User: The target is DUF551 domain-containing protein from Enterobacteriaceae, and the binder is an antibody Fv with two chains, H and L.
Target: MGWIKRSDHEPKHNQAVIVSDGTDVGVWRFRGFWPDHNGNGCSNQNSATELLREVSHWMPLPEPPTE
Starting binder: VH: QVQLLESGAELARPGASVKLSCKASGYTFRLYKMQWVRQRPGQGLEWIGAILPVIGYIRYSQKFKGKATLTADTSSSTASMQLSSLASEDSAVYYCARLDASRAYWGQGTSVTVSS VL: DIQMTQSPSSLSASLGGKVTITCKANQDNLKRVAWYQHKPGKGPRLLIYYASNRASGISSRFSGSGSGRDYSFSISNLEPEDAATYYCLQEYDGLYTFGGGTKLEIK

Here is the predicted structure of the unmutated complex.
């Protein structure tokens, strides 16, 4: 599964995804916006990702293990 | 009610390795980074590294590359840190922590004592 | 690697007084600075995040400010329970660095 540029395609509303700003990686729940270096959107998201500078790419979360 | 429960105290000889564990509960373990921090006696806090369990993504402090190895087992909600080639300066209390931007959750600390 | 220079390393102050602690980053970290209180036998306690926001349940006696590379933390109207060691924590590009700490004694 490869990285998707945010400019090419957005996740579904409320979808949790893996995100990157080119330097760091985190998990973000997309609600129509991405985290930025000002901490916008931090009140209801995976907070480690709120520290990413500017998300440029994302990919779907892998399926949870069945075992 | 996020909880991080660390493994028990360790006594080790120089040159040995130890593996510390941190069991998480009260949140979706695989979706949040787990951080590791130590405090040597009379010293300040030192960040060691972090792991994002869902994909095994790891970052280390430069000081701890080659010393610490982070792993995570999502089926048991457990993060682990192996410390290798132990020396007296590795005697410390080691914490696991989830360091959100606006919230922080810390384990109780695990004491590691390296004695010759 | 990223660095945080925290000063002073120790500090003694009277009840009801005010103290200020500083941290200087070695690069602009875009206000990704947090302040922690640490007492022996307990885990660190988050006081301030994003340089100036108080964490939930934290008294307005604690405050933080700063931008760029220069950050300050203050405690006003000092109380006996404020005796502790205080740390700044910087995040930059997924790496974290604590300042060296400031031990606060209340006399």
């Amino acid at each position: 599964m490869g990285w998707i540029k945010r400019s090419d395609h957005e996740p579904k509303h409320n979808q949790a995804v893996i995100v990157s700003d080119g330097t760091d990686v985190g998990v973000w729940r997309f609600r129509g916006f991405w985290p930025d270096h000002n901490g916008n959107g931090c009140s209801n998201q995976n907070s480690a990702t709120e520290l990413l500078r500017e998300v440029s790419h994302w990919m779907p979360l892998p399926e949870p293990p069945t075992e | 009610q996020v909880q991080l429960l660390e493994s028990g105290a360790e006594l080790a000889r120089p040159g040995a390795s130890v593996k510390l564990s941190c069991k998480a509960s009260g949140y979706t373990f695989r979706l949040y980074k787990m951080q590791w921090v130590r405090q040597r006696p009379g010293q300040g806090l030192e960040w060691i590294g972090a792991i994002l369990p869902v994909i095994g993504y790891i970052r280390y402090s430069q000081k701890f590359k080659g010393k610490a190895t982070l792993t995570a087992d999502t089926s048991s909600s457990t993060a682990s840190m192996q410390l290798s080639s132990l020396a007296s300066e590795d005697s410390a209390v080691y914490y696991c922590a989830r360091l959100d931007a606006s919230r922080a959750y810390w384990g109780q600390g695990t004491s590691v004592t390296v004695s010759s | 690697d990223i660095q945080m220079t925290q000063s002073p390393s120790s500090l003694s102050a009277s009840l009801g007084g005010k103290v200020t602690i500083t941290c200087k980053a070695n690069q602009d970290n875009l206000k990704r600075v947090a302040w922690y209180q640490h007492k022996p036998g307990k885990g660190p306690r988050l006081l301030i995040y994003y340089a100036s926001n108080r964490a939930s349940g934290i008294s307005s006696r604690f405050s933080g400010s700063g931008s760029g590379r220069d950050y300050s933390f203050s405690i006003s109207n000092l109380e006996p329970e404020d005796a502790a060691t205080y740390y700044c924590l910087q995040e930059y590009d997924g790496l974290y660095t604590f300042g060296g700490g400031t031990k606060l004694e209340i006399k």
Every structure here, and every rise, fall or tie in the rankings, is a computed estimate, not a measurement. Binder residues carry H: or L:, target residues have no prefix, and numbering runs straight along each chain. The first variant is L:N29D/L:E91K. What do the old residues do?

Advisor: L:N29, in CDR-L1, has no steady target contact. L:E91, in CDR-L3, packs on L51 but sits close to D24, acid beside acid.

The variant ranks better and becomes the baseline. L:D29 now forms a salt bridge with R53, and L:K91 pairs with D24 and E50 while bonding to the backbone of L51. Opposite charges probably help, though the two mutations aren't separated.

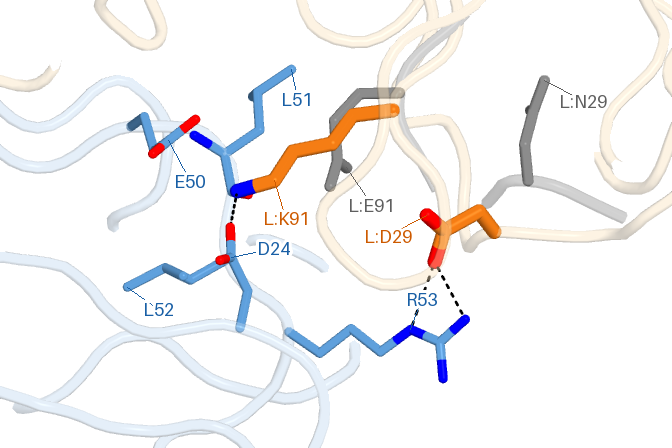
L:E91K and L:N29D near D24, E50, L51, L52 and R53; old side chains are gray, new ones orange and target residues blue. Here and below, any dashes link polar atoms that lie close in one sampled model; a bond that most other predictions lack is treated as absent in the text.

User: Next, H:K33Y/H:Y57H/L:K91R. What is at stake?

Advisor: Three polar contacts around D24. H:K33 (CDR-H1) and L:K91 both form salt bridges with D24 and E50, and H:Y57 (CDR-H2) hydrogen-bonds to D24.

This one ranks far worse, so the baseline stays. The model finds no placement it trusts, so new contacts can't be read. Losing the positive charge of H:K33 may contribute, but nothing here isolates it from the other two.

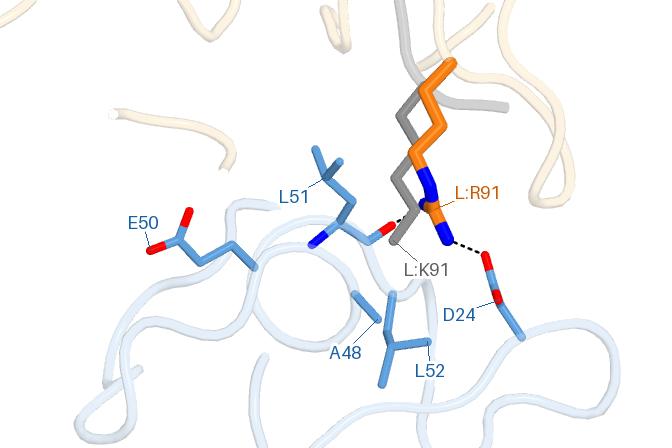
L:K91R, with D24, A48, E50, L51 and L52 of the target.

User: What about H:Y32F/H:L52I/L:D28I?

Advisor: H:Y32 (CDR-H1) packs on S47 and A48, H:L52 (CDR-H2) on G26 and V27, and L:D28 (CDR-L1) only grazes R53.

The variant ranks far worse and is dropped. H:F32 keeps S47, H:I52 moves to V25, and L:I28 has no steady contact. The whole pose shifts, and H:K33 loses its salt bridge with E50, a likely part of the cost. Which mutation starts the shift is unclear.

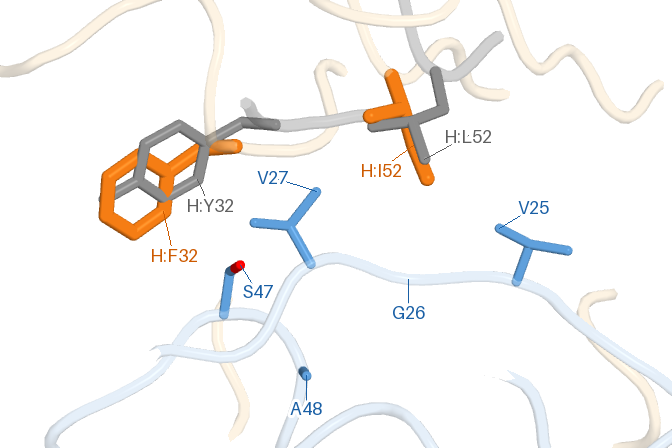
H:Y32F and H:L52I beside V25, G26, V27, S47 and A48.

User: Now a single mutation, L:D93G.

Advisor: L:D93, in CDR-L3, packs on T23 in the baseline.

Removing its side chain leaves the variant ranking level with the baseline, which is kept. L:G93 has only faint contact with T23, D24 and R53. The aspartate was probably contributing little in this context.

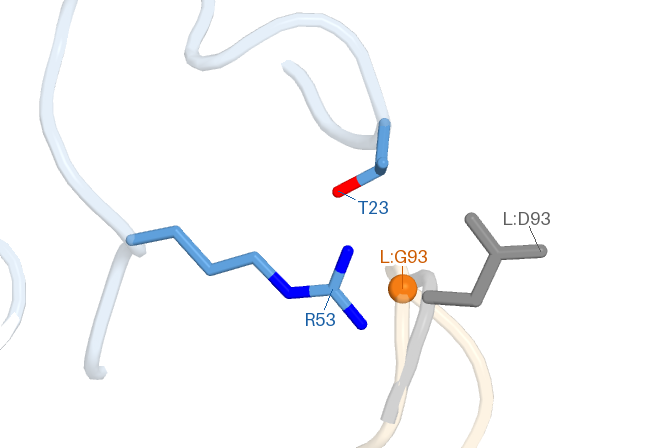
L:D93G, with T23 and R53 of the target.

User: Then H:A101P/H:R103E/L:Y96R, across both third loops.

Advisor: H:A101 packs on L51, H:R103 has no steady contact, and L:Y96 just brushes E50.

The trio ranks better, and all three mutations carry forward. H:P101 packs on C42, E50 and L51; H:E103 hydrogen-bonds to Q45; L:R96 forms a salt bridge with E50. H:Y57 loses its bond to the backbone of V25. The added packing and the new charge pair plausibly outweigh that, but the credit is shared.

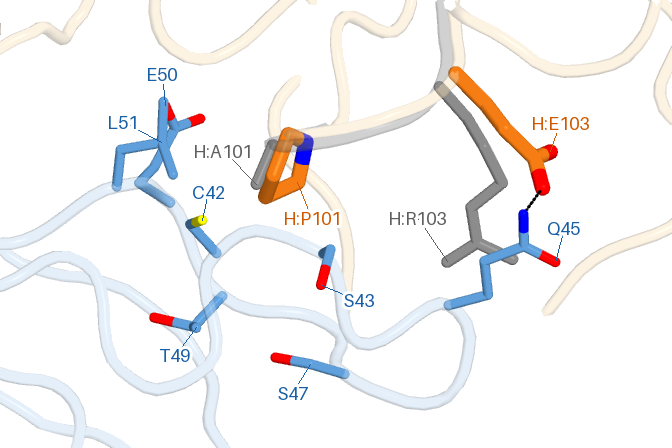
H:A101P and H:R103E near C42, S43, Q45, S47, T49, E50 and L51.

User: L:R54L, in CDR-L2?

Advisor: L:R54 has no steady contact with the target.

The variant ranks about the same, and the baseline is unchanged. L:L54 touches nothing steadily either, so a neutral result is unsurprising.

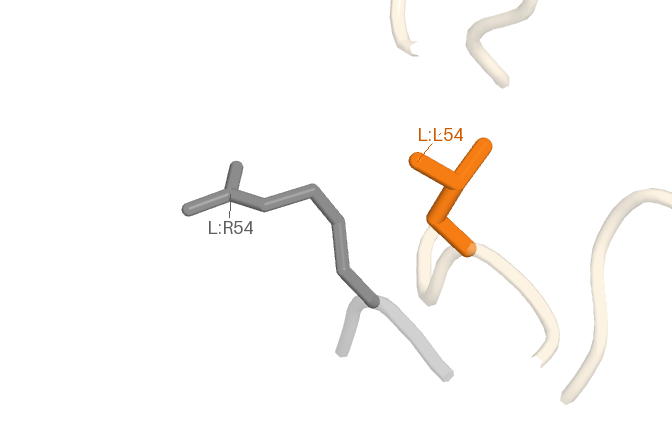
L:R54L, with no target residue close enough to be drawn.

User: H:Y32L/H:Y57R comes next.

Advisor: In the current baseline H:Y32 has no steady contact, while H:Y57 hydrogen-bonds to D24 and packs on D24 and V25.

This pair ranks far worse and isn't kept. H:L32 packs on T49. H:R57 bonds to the backbone of T23 and still packs on V25, but its positive charge makes no salt bridge with D24. The pose shifts too. Losing the tyrosine's bond to D24 may matter, though the pair leaves that unproven.

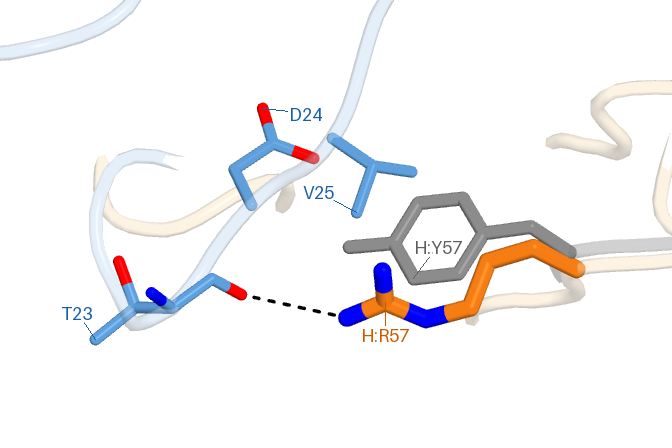
H:Y57R, with T23, D24 and V25.

User: And L:G94Y, back in CDR-L3?

Advisor: L:G94 barely reaches D24.

The variant ranks better and becomes the new baseline. L:Y94 packs on D24, probably because a large side chain covers surface that glycine can't. Across the interface, H:D100 gains a hydrogen bond to N44, and H:P101 and H:S102 pack on S43. H:R59 loses its bond to the backbone of T23.

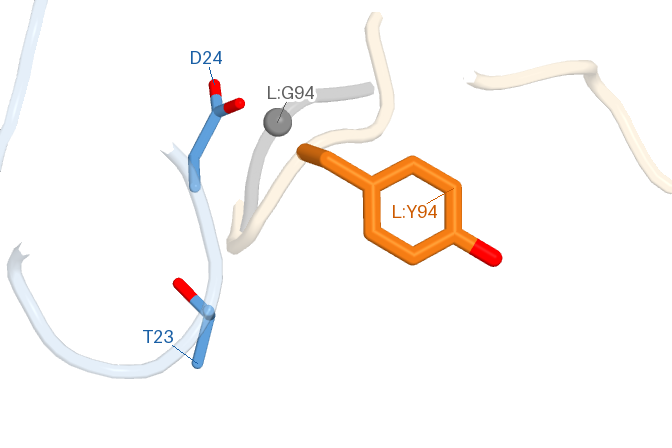
L:G94Y beside T23 and D24.

User: H:K33L is tried alone. What does the lysine do now?

Advisor: It forms salt bridges with D24 and E50, packs on E50 and bonds to the backbone of V25.

With leucine there, the variant ranks far worse; the baseline stands. H:L33 has no steady contact. An uncharged, greasy side chain can't pair with two acids, which likely explains much of the drop.

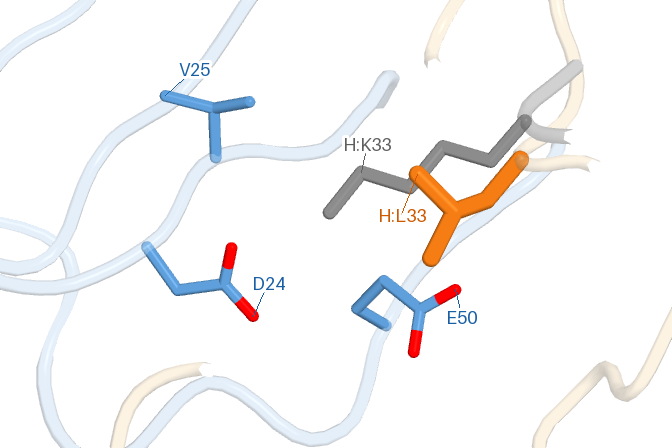
H:K33L, with D24, V25 and E50 of the target.

User: H:V54D/H:P101E/L:Y50L?

Advisor: H:V54 (CDR-H2) packs on L61 and P62. H:P101 packs along C42, S43, A48, T49, E50 and L51. L:Y50 (CDR-L2) packs on G39 and C42.

The variant ranks far worse and goes no further. No placement is trustworthy, so there are no new contacts to describe. Putting acids against a greasy patch and near E50 is a plausible problem, but the three effects can't be divided.

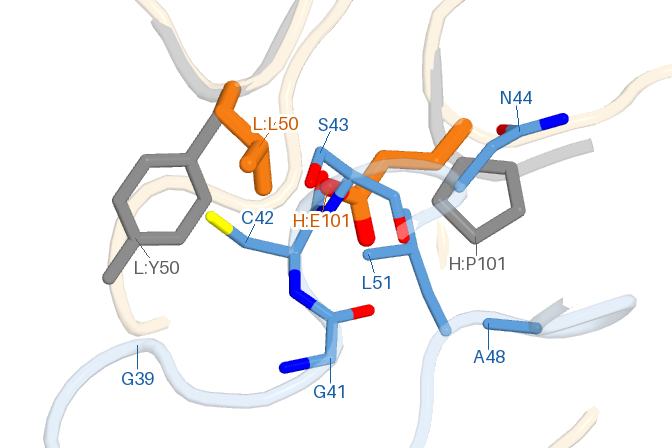
H:P101E and L:Y50L laid onto the baseline's pose, near G39, G41, C42, S43, N44, A48 and L51.

User: What if L:Y94, which packs on D24, becomes histidine: L:Y94H?

Advisor: It ranks worse, and tyrosine stays in the baseline. L:H94 still packs on D24, and L:Y50 gains contacts with N38. Yet H:D100 loses N44, and H:P101 loses S43. The smaller ring may cover less, but the local contacts don't fully explain the result.

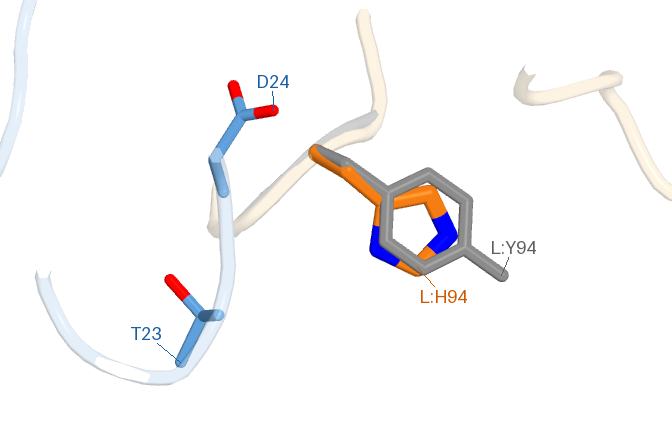
L:Y94H, with T23 and D24.

User: H:L31F, in CDR-H1?

Advisor: H:L31 packs on L61.

The larger phenylalanine reaches V27 as well as L61, yet the variant ranks worse and isn't adopted. H:D100 again loses N44, and H:Y32 trades T49 for A48. Perhaps the bulk disturbs its neighbors; extra greasy contact alone clearly doesn't secure a better ranking.

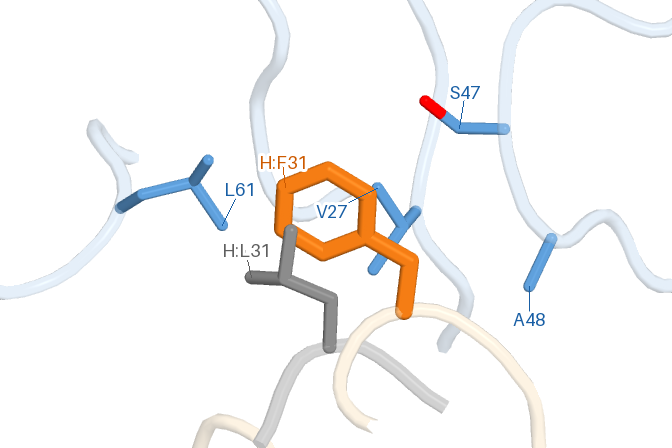
H:L31F near V27, S47, A48 and L61.

User: H:Y32L has appeared only in a pair. Alone, what happens?

Advisor: H:Y32 packs on T49 in this baseline, and H:L32 does the same.

Even so, the variant ranks worse, and the tyrosine is retained. H:D100 loses its bond to N44, and H:P101 loses S43 and A48, while H:E103 and L:R32 gain hydrogen bonds. Leucine lacks the aromatic ring, but the contacts don't show why that should matter.

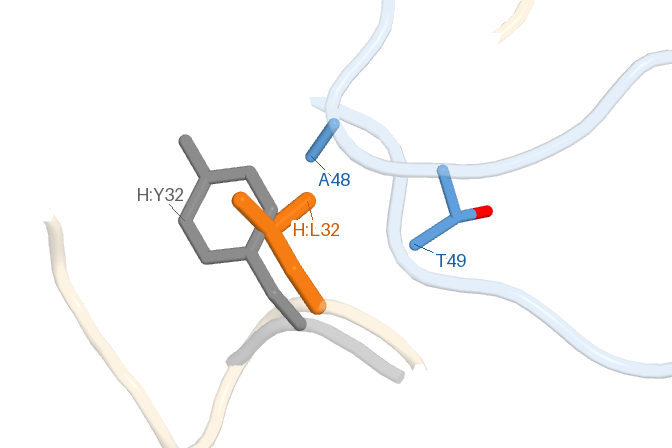
H:Y32L beside A48 and T49.

User: H:R30K/L:Y50R/L:Y92I?

Advisor: H:R30 (CDR-H1) packs on P64, L:Y50 packs on G39 and C42, and L:Y92 (CDR-L3) barely meets R53.

The trio ranks worse, leaving the baseline in place. H:K30 loses P64. L:R50 swaps the old packing for L51 and a bond to the backbone of G39, and L:I92 remains marginal. H:D100 and H:S102 also lose contacts with N44. Lost packing may contribute, without singling out one mutation.

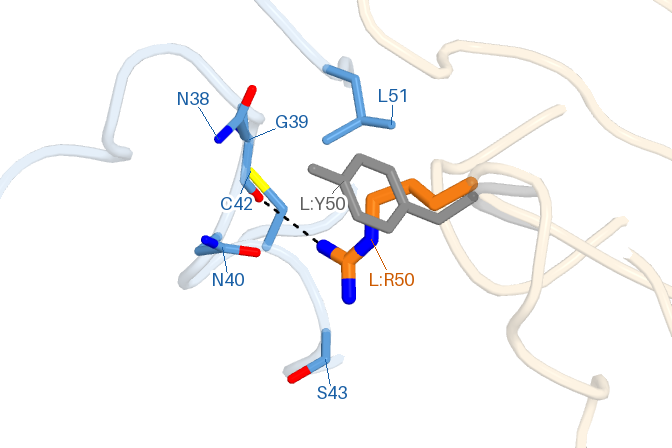
L:Y50R, with N38, G39, N40, C42, S43 and L51.

User: H:L31Y/H:V54Y puts two tyrosines near L61.

Advisor: They replace H:L31, which packs on L61, and H:V54, which packs on L61 and P62.

The pair ranks far worse and is set aside. H:Y31 makes only weak contact with V27, S47 and L61. H:Y54 keeps L61 and P62 and even bonds to the backbone of P62. Bulk may be poorly tolerated here, but the contacts don't account for so large a drop.

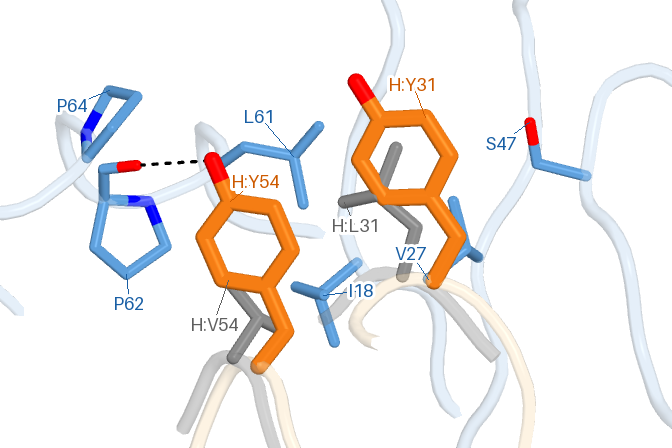
H:V54Y and H:L31Y near I18, V27, S47, L61, P62 and P64.

User: And H:Y57M/L:R32E/L:K91S?

Advisor: H:Y57 hydrogen-bonds to D24 and packs on V25. L:R32 (CDR-L1) bonds to the backbones of D36 and L52. L:K91 forms a salt bridge with D24 and bonds to the backbone of L51.

The variant ranks far worse, so the baseline holds. Again the model settles on no reliable placement. Replacing two positive side chains beside an acidic surface likely hurts, but the share of each mutation is unknown.

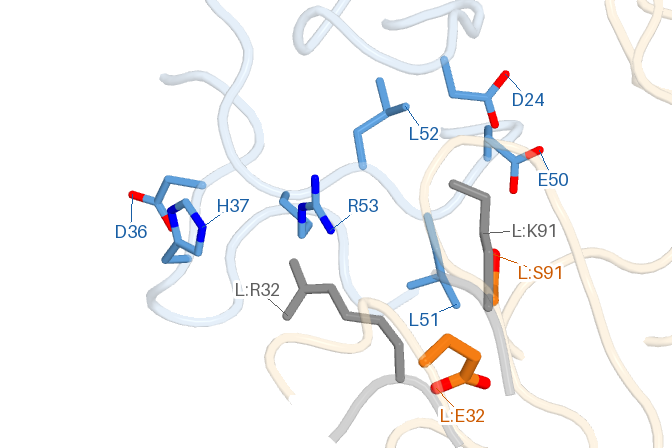
L:R32E and L:K91S laid onto the baseline's pose, near D24, D36, H37, E50, L51, L52 and R53.

User: Which design finishes best?

Advisor: The one set by L:G94Y, which also carries L:N29D, L:E91K, H:A101P, H:R103E and L:Y96R. It ranks far better than the start, with a confidently predicted interface.
Final binder: VH: QVQLLESGAELARPGASVKLSCKASGYTFRLYKMQWVRQRPGQGLEWIGAILPVIGYIRYSQKFKGKATLTADTSSSTASMQLSSLASEDSAVYYCARLDPSEAYWGQGTSVTVSS VL: DIQMTQSPSSLSASLGGKVTITCKANQDDLKRVAWYQHKPGKGPRLLIYYASNRASGISSRFSGSGSGRDYSFSISNLEPEDAATYYCLQKYDYLRTFGGGTKLEIK

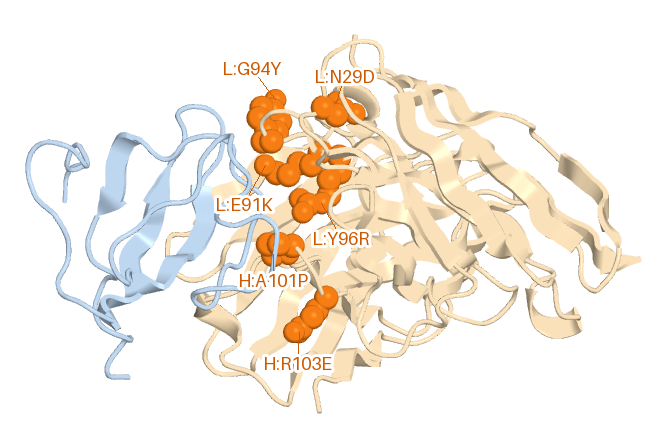
The whole final complex, target pale blue and binder pale orange, with side chains that differ from the start as orange spheres.

User: So what does this target want from a binder?

Advisor: The predictions favor positive charge facing D24 and E50. H:K33 is the clearest case: leucine alone there ranks far worse. L:K91 and L:R96 fit the same pattern, though they were tested only in groups. An acid at L:29 may suit R53, with the same caution.

Beside D24, L:Y94 has the best support, since it outranks both glycine and histidine in single mutations. H:Y57 also looks worth keeping; histidine, arginine and methionine all appear in far worse variants, but never alone.

Near V27, L61 and P62, the predictions favor modest greasy side chains: leucine at H:31 and valine at H:54. Phenylalanine at H:31 ranks worse by itself; the evidence at H:54 comes only from combinations. Keep tyrosine at H:32, where leucine alone ranks worse.

In CDR-H3, proline at H:101 suits the surface from C42 to L51, and glutamate there looks risky, though both were tested in company. L:Y50 likewise seems better left as tyrosine.

L:R54 looks free to vary. L:D93 did too when tested, but that was before L:R96 and L:Y94 arrived, and it pairs with R53 in the final model. Above all, avoid giving up positive charge near D24 and E50, and don't assume that a bigger side chain or one more contact means stronger predicted binding.